Scientist: The target is a DUF4279 domain-containing protein from Planococcaceae.

Target sequence: MSSCTNIYCSLNFVSNEVVDLKEFRKDFQLYERLTWVKGDLQFPEYETSTRLESRITIRSEISENNDGESIINAFFEDLLQKKERLLQLKEIYSGEIFFEIIINLESDDSPIVRLQSPHLAFLTELDATLDSYVYDYKERA

Starting nanobody, numbered sequentially along the chain: QVQLVESGGGLVQAGGSLRLSCAASGFFSRRYPMAWYRQAPGKEREWVAAIAFLGGSTKYADSVKGRFTISRDNAKNTVYLQMNSLKPEDTAVYYCYVESEYDYWGQGTQVTVSA

This is the structural model for those sequences.
């Protein structure tokens, strides 16, 4: 019933190579909606709609409130425990990694996104960037 | 709200050129694959061109190869479709498409090519 501000984040791994998804599924729960292999058909009826690159997405839980700090911390802590595997996969597939933090604003909330020092260091070790997006769903009516 | 806004459509004579633009507000990330589709009156929507996130790889439908060029300006969050040597059969509403958490479609821009 209630419409609340929510926050989630994701790790996005992109490669110009055909990847073996089993190698990712060994250690990560993939967000299948945004996971595909180069060469897969996006739409079966259009044989030229092949994916031009591979993409693997790992997504956090979605917060139930406008305070996503605990969701973000849990997500980065879990991925940090798997850093060596991520670095290995990045090397194997010449992958590019970026993180996204998504804020869906549903009220007059003023959410805070905070990354801790070890998580910032983790991003640097992955040679990763972080994108943050705010989607404003507030209605003034 | 996330919006994709196409522009650059219009009326042009056969053999002419148009450049379509797709600009995003909100969730448009240069980190997602983008494509152009088109739909002529009474026909099903048809894939036209796509551009990859990495490396700028492109792919085209056979009907437009050599005439259309898709490109991306990541600094402007904008994708372009340069259409040259236009033919009457290119007449359609052209849509920009981004696949991310959801399927995002623009509202479309009309291209009309007169004989």
């Amino acid at each position: 019933m209630s419409s609340c501000t929510n926050i989630y984040c994701s790790l996005n791994f992109v490669s110009n190579e055909v990847v073996d998804l089993k190698e990712f599924r060994k250690d990560f729960q993939l967000y299948e909606r945004l996971t595909w292999v180069k060469g897969d058909l996006q739409f079966p009826e259009y044989e030229t709609s092949t994916r031009l690159e591979s993409r693997i997405t790992i997504r956090s839980e979605i917060s139930e409130n406008n305070d996503g700090e605990s969701i973000i911390n849990a997500f980065f802590e879990d991925l940090l425990q798997k850093k060596e595997r991520l670095l290995q996969l990045k090397e194997i597939y010449s992958g590019e990694i970026f993180f996204e933090i998504i804020i869906n604003l549903e009220s007059d909330d003023s959410p805070i996104v905070r990354l801790q020092s070890p998580h910032l260091a983790f991003l640097t070790e992955l040679d990763a960037t972080l994108d943050s997006y705010v989607y404003d769903y507030k209605e003034r009516a | 709200q996330v919006q994709l806004v196409e522009s650059g459509g219009g009326l042009v004579q056969a053999g002419g050129s148009l450049r379509l633009s797709c600009a995003a507000s909100g969730f448009f990330s240069r980190r997602y694959p983008m494509a152009w589709y088109r739909q002529a009156p009474g026909k099903e929507r048809e894939w036209v061109a796509a551009i990859a996130f990495l490396g700028g790889s492109t792919k085209y439908a056979d009907s437009v190869k050599g005439r259309f060029t898709i490109s991306r300006d990541n600094a402007k969050n904008t994708v372009y479709l340069q259409m040259n040597s236009l033919k009457p059969e290119d007449t359609a509403v052209y849509y920009c498409y981004v696949e991310s958490e959801y399927d995002y479609w623009g509202q479309g821009t009309q291209v009309t090519v007169s004989a």

Colleague: All structures and effects on binding here are computed, reflecting a model's judgment of the interface rather than any measurement.

Scientist: What happens with R31N and E99Y?

Colleague: The design ranks worse, so the starting nanobody remains the template. In CDR1, Arg31 forms salt bridges with target Glu96 and Asp131, whereas neutral Asn hydrogen-bonds to Asp131 without pairing charges. In CDR3, Tyr99 lies against target Arg33, Leu34, Trp36 and Arg51, but gives up Glu99's salt bridge to Arg51 and hydrogen bond to Gln42. Either loss could matter.

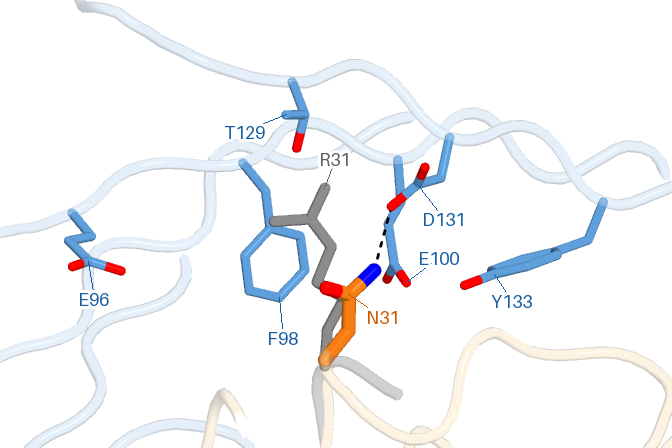
R31N near target Glu96, Phe98 and Asp131, with the old side chain gray, the new one orange and target residues blue. Throughout, dashed lines are the polar contacts of just the one model drawn; the description keeps to bonds found in a majority of the models.

Scientist: How about F27V, F53Y and E101M?

Colleague: Predicted binding is about the same, and the template stays. Val27 in CDR1 meets target Tyr133, while Tyr53 in CDR2 keeps the old ring's contacts and adds a hydrogen bond to target Glu96. In CDR3, Met101 loses Glu101's salt bridge to target Arg59 but nestles against target Tyr8, Tyr31 and Leu34. Hydrophobic contact may make up for the missing charge.

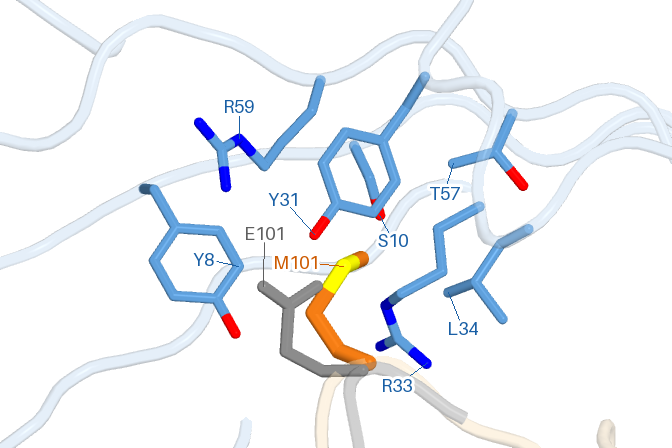
E101M among target Tyr8, Tyr31, Arg33, Leu34 and Arg59.

Scientist: And A50W, I51T and E101V together?

Colleague: That is a far poorer predicted binder and is dropped. The model cannot place it reliably, so there are no new contacts to read. In the template, CDR2's Ala50 and Ile51 only graze target Leu52, while Glu101 bonds to target Tyr31 and Arg59. A bulky Trp might crowd the interface, or short, branched Val might serve poorly at 101, but neither is tested alone.

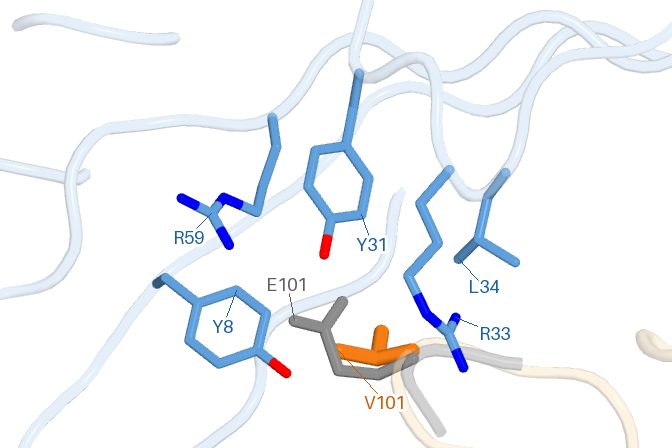
E101V with target Tyr8, Tyr31, Arg33, Leu34 and Arg59.

Scientist: What do F28T and G55D do?

Colleague: They are predicted to stabilize the complex, and this design becomes the template. CDR1 position 28 only brushes target Tyr133, as either Phe or Thr. In CDR2, Gly55 has no lasting contact, whereas Asp can accept a hydrogen bond from the target's loop residue Asn16. Elsewhere, binder Tyr37 reaches target Tyr46, and the backbone of binder Tyr102 bonds to target Arg33. The benefit may be partly indirect.

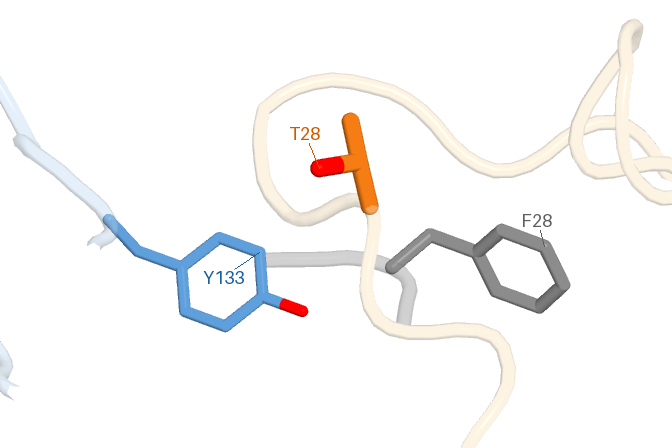
F28T beside target Tyr133.

Scientist: What about A35L, F53N and L54F?

Colleague: This design ranks worse and is set aside. Position 35, at the end of CDR1, stays marginal to target Gln42. In CDR2, Asn53 loses touch with target Val14, while Phe54 keeps Leu's neighbors and adds target Glu53. Framework Tyr37 also loses its contacts with target Gln42 and Tyr46, so the larger side chains may shift how the nanobody sits.

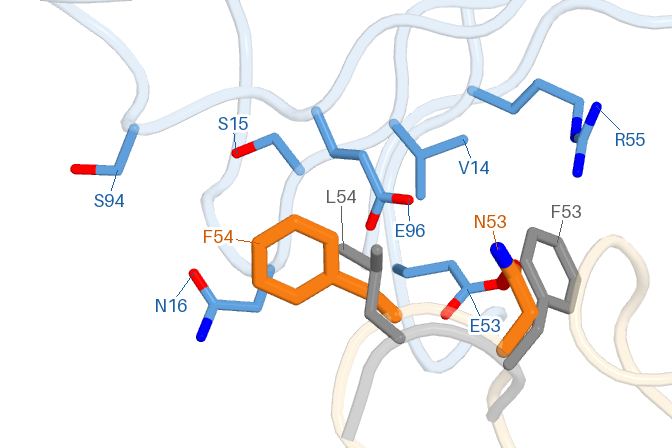
L54F and F53N near target Val14, Ser15, Asn16, Glu53 and Glu96.

Scientist: Suppose the changes are D55L and Y97F.

Colleague: The ranking hardly moves, so the template holds. Leu55 cannot make Asp55's hydrogen bond to target Asn16, which suggests that bond is dispensable. At the base of CDR3, Phe97 rests against target Gln42 and Phe43 just as Tyr does, so the ring seems sufficient without its hydroxyl.

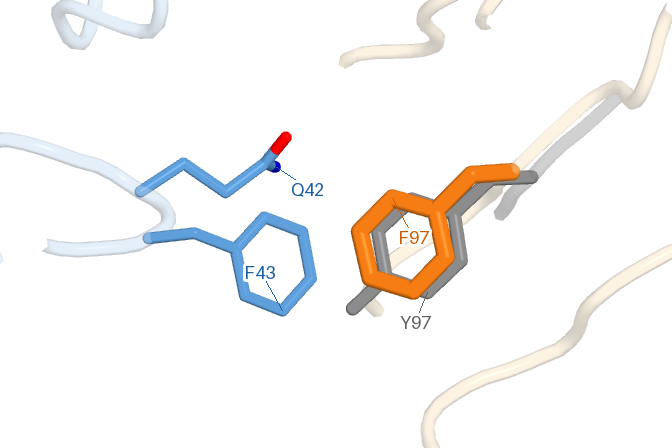
Y97F next to target Gln42 and Phe43.

Scientist: Where do I51P and S100L leave things?

Colleague: They are predicted to leave stability about where it is, and neither is kept. Pro51, like Ile, scarcely reaches target Leu52. In CDR3, Leu100 loses Ser100's backbone hydrogen bond to target Arg33 and only skims Leu34. New contacts from the binder's Gln1 and Val2 to target Asp136 and Tyr135 may offset that.

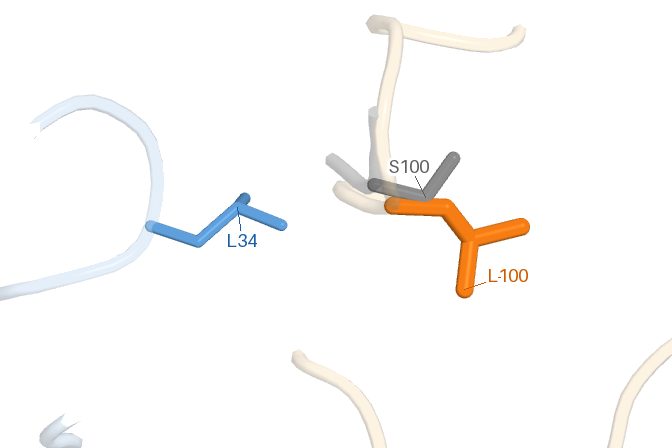
S100L near target Leu34.

Scientist: What is the result of S29Q and P33V in CDR1?

Colleague: A poorer predicted binder, so the template is unchanged. Neither Ser nor Gln at 29 holds a steady contact. Pro33 sits against target Trp36, while Val contacts target Glu53 instead. Binder Tyr37 and Tyr97 also lose contacts along the target's Gln42 to Tyr46 loop. Proline's rigidity may help position this region, though the two changes are not separated.

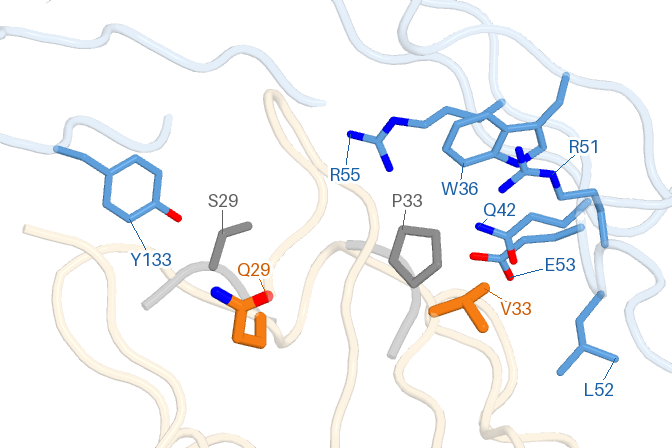
P33V and S29Q with target Trp36, Gln42, Glu53 and Tyr133.

Scientist: And S57F, S100Q and Y102D?

Colleague: These are predicted to destabilize the complex and are not carried forward. Phe57 in CDR2 gains a hydrophobic contact with target Leu52, which Ser hardly reaches. In CDR3, however, positions 100 and 102 both lose their backbone hydrogen bonds to target Arg33. Losing both may loosen the loop, even though Asp offers a charge that could suit arginine.

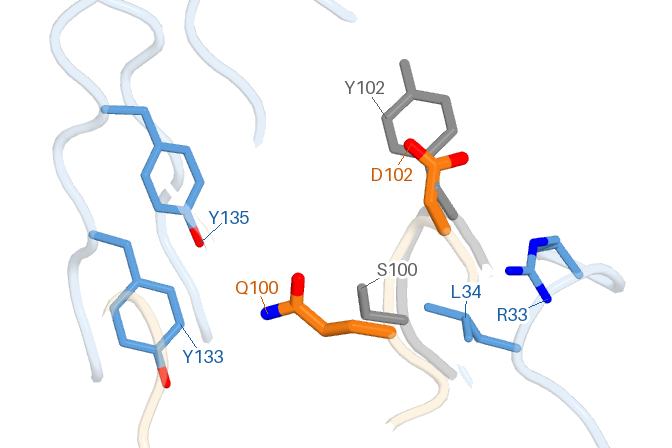
S100Q and Y102D near target Arg33, Leu34 and Tyr135.

Scientist: What if Y102D comes with T28M instead?

Colleague: Then the design ranks level with the template, which stays. Met28 is as peripheral to target Tyr133 as Thr is. Asp102 again loses the backbone bond to target Arg33 and finds no steady partner. That bond appears expendable, and Y102D alone probably doesn't explain the previous result.

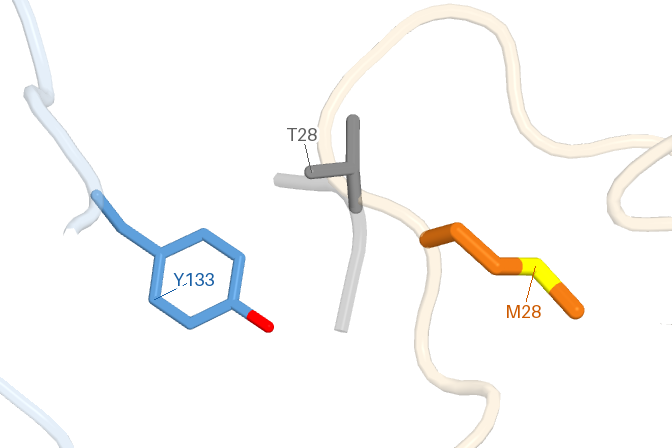
T28M beside target Tyr133.

Scientist: How do F27L and F53A fare?

Colleague: They give a better predicted binder, which takes over as the template. Position 27 trades a glancing contact with target Tyr135 for one with Tyr133. Ala53 gives up the ring's contacts with target Val14 and Glu53 but keeps the backbone hydrogen bond to Glu53, so a large side chain seems unnecessary there. Binder Gln1 gains a bond to the backbone of target Asp136, yet several other contacts disappear, and the contacts don't readily explain the improvement.

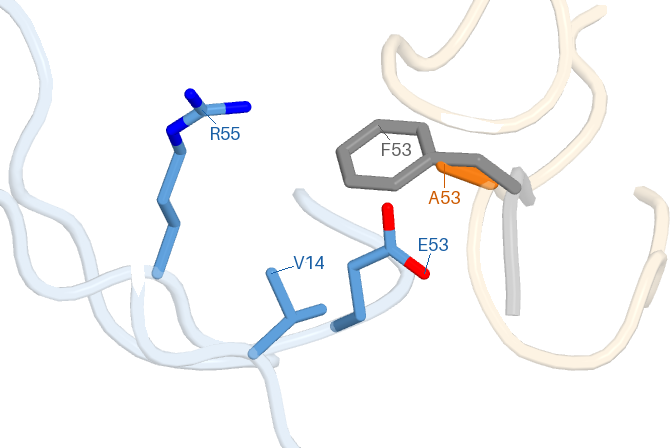
F53A near target Val14, Glu53 and Arg55.

Scientist: What comes of R30N and L54H?

Colleague: The pair ranks worse and is discarded. CDR1's Arg30 only just reaches target Glu96, and Asn has no stable contact. His54 adds a hydrogen bond to target Glu96 but loses Leu54's contact with Ser15 and its backbone bond to Glu53. Both Phe and His at 54 appear in lower-ranked designs, hinting that Leu fits better than a ring, although each comes with other changes.

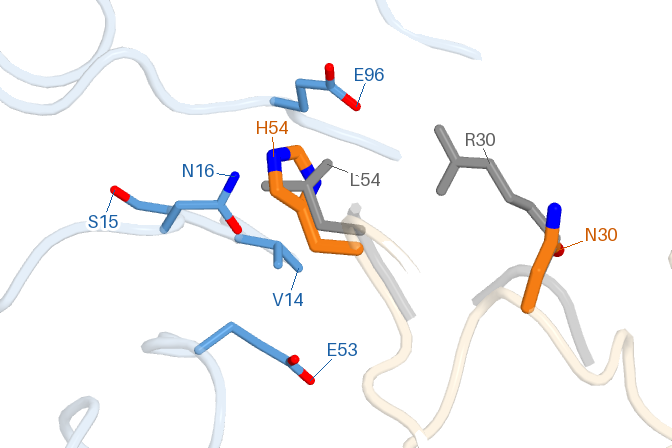
L54H and R30N near target Val14, Asn16, Glu53 and Glu96.

Scientist: How about S57D and T58L in CDR2?

Colleague: Predicted binding is essentially unchanged, so the template stands. Ser57 and Thr58 both sit at the fringe of target Leu52. Leu58 stays there, while Asp57 forms a salt bridge with target Lys38. Such a pair at the rim may gain little in competition with water, and binder Leu54 meanwhile loses touch with target Ser15 and Asn16.

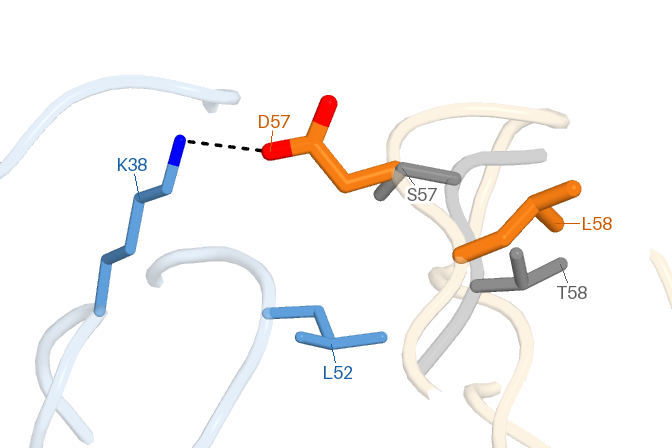
S57D and T58L with target Lys38 and Leu52.

Scientist: What do G26N and D103S do?

Colleague: They are predicted to destabilize the complex substantially and are left behind. In CDR1, Asn26 keeps Gly26's backbone hydrogen bond to target Tyr135 and adds contact with it. In CDR3, Ser103 cannot maintain Asp103's salt bridge to target Arg33, and binder Glu99 loses its bond to target Gln42. The missing charge is a plausible cause, though replacing a flexible glycine could also strain CDR1.

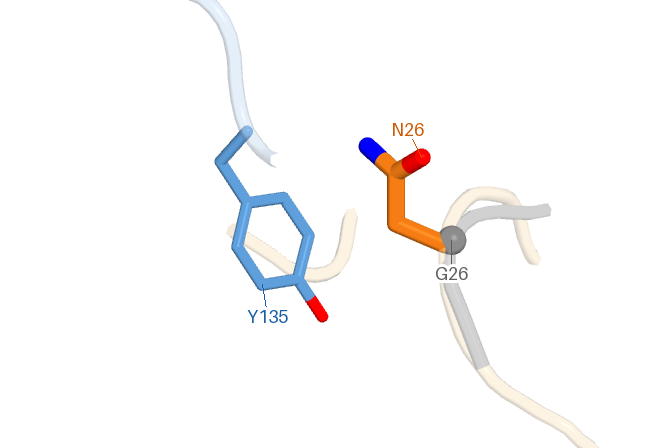
G26N beside target Tyr135.

Scientist: And E99F with E101K?

Colleague: That design ranks far worse, and the template remains. Glu99 pairs with target Arg33 and Arg51, whereas Phe merely leans on target Gln42. Lys101 finds a salt bridge with target Glu100 but forfeits the links to target Tyr31, Arg33 and Arg59. Binder Asp103 loses its salt bridge too. Removing acids and adding a positive charge probably suits this arginine-rich surface badly.

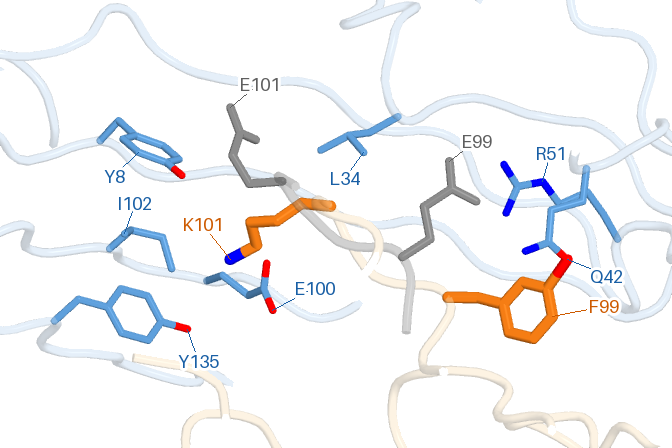
E101K and E99F near target Leu34, Gln42, Arg51 and Glu100.

Scientist: What about P33Y, A53H and Y97Q?

Colleague: The result is a much poorer predicted binder, with no dependable placement on the target, and it is not kept. In the template, Pro33 lies near target Trp36 and Glu53, Ala53 bonds to Glu53 through its backbone, and Tyr97 rests on target Phe43. Tyr may be too large at 33, and Gln removes the ring at 97, but the cause remains uncertain.

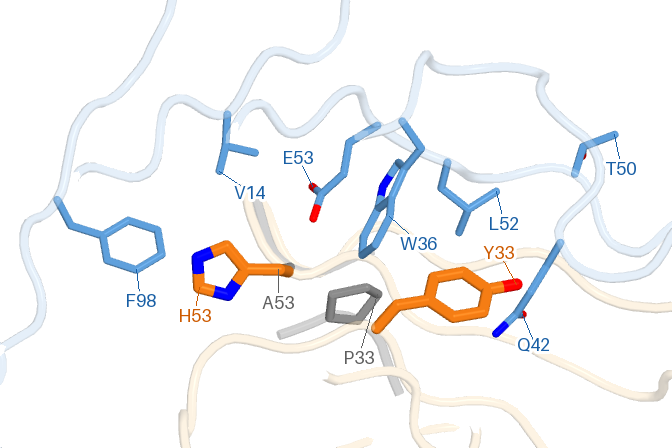
P33Y and A53H with target Val14, Trp36, Leu52 and Glu53.

Scientist: What happens with L27F, S29F and R31Y in CDR1?

Colleague: The design ranks better and becomes the template. Phe27 makes a backbone hydrogen bond to target Tyr133, which Leu only brushes, while position 29 still lacks a steady contact. Tyr31 gives up Arg31's salt bridges to target Glu96 and Asp131 and lies against Val14, Glu96 and Phe98. Binder Thr28 now contacts target Phe98 and hydrogen-bonds to Glu100. CDR1 seems to settle differently on the target's strands, so position 31 can do without a charge, though no single change can take the credit.

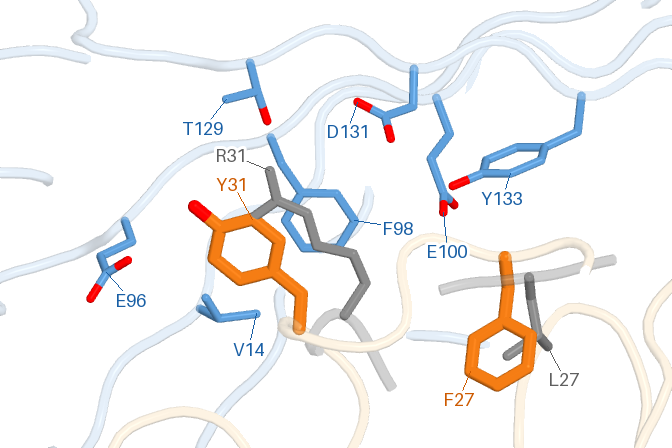
R31Y and L27F near target Val14, Glu96, Phe98, Asp131 and Tyr133.

Scientist: Which design is best overall?

Colleague: This last one, carrying F28T, S29F, R31Y, F53A and G55D, with Phe27 restored. It ranks far better than the start, and its interface is predicted with confidence.

Its sequence is: QVQLVESGGGLVQAGGSLRLSCAASGFTFRYYPMAWYRQAPGKEREWVAAIAALDGSTKYADSVKGRFTISRDNAKNTVYLQMNSLKPEDTAVYYCYVESEYDYWGQGTQVTVSA

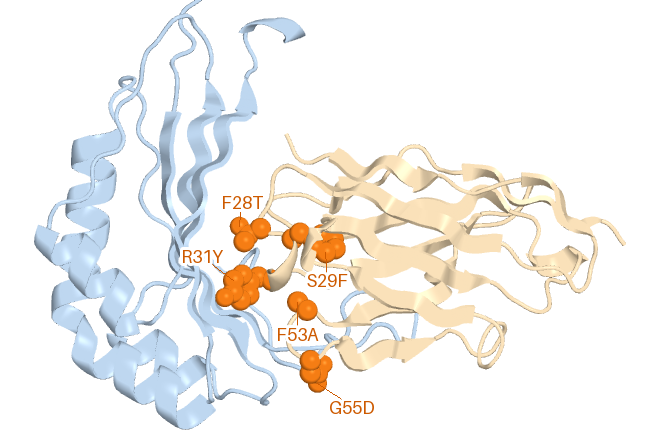
The whole final complex, with the target pale blue, the binder pale orange and side chains that differ from the start as orange spheres.

Scientist: So what does this target want from a binder?

Colleague: The predictions favor an acidic CDR3, with Glu99, Glu101 and Asp103 facing target Arg33, Arg51 and Arg59, although Met appears tolerable at 101. In CDR1, they favor backbone bonds from Gly26 and Phe27 to target Tyr135 and Tyr133, with Thr28, Tyr31 and Tyr32 around target Phe98 and Glu100, followed by Pro33. In CDR2, small Ala53 and aliphatic Leu54 hold target Glu53 through their backbones, with Leu54 also covering Val14 to Asn16. Framework Tyr37, Arg45 and Trp47, along with a ring at 97, meet the target loop spanning Gln42 to Thr48.

The predictions argue against aromatics at 99, Lys at 101, losing the acid at 103, replacing Pro33, rings at 54 and bulk at 50. All of those changes come in combinations, so each warning is tentative.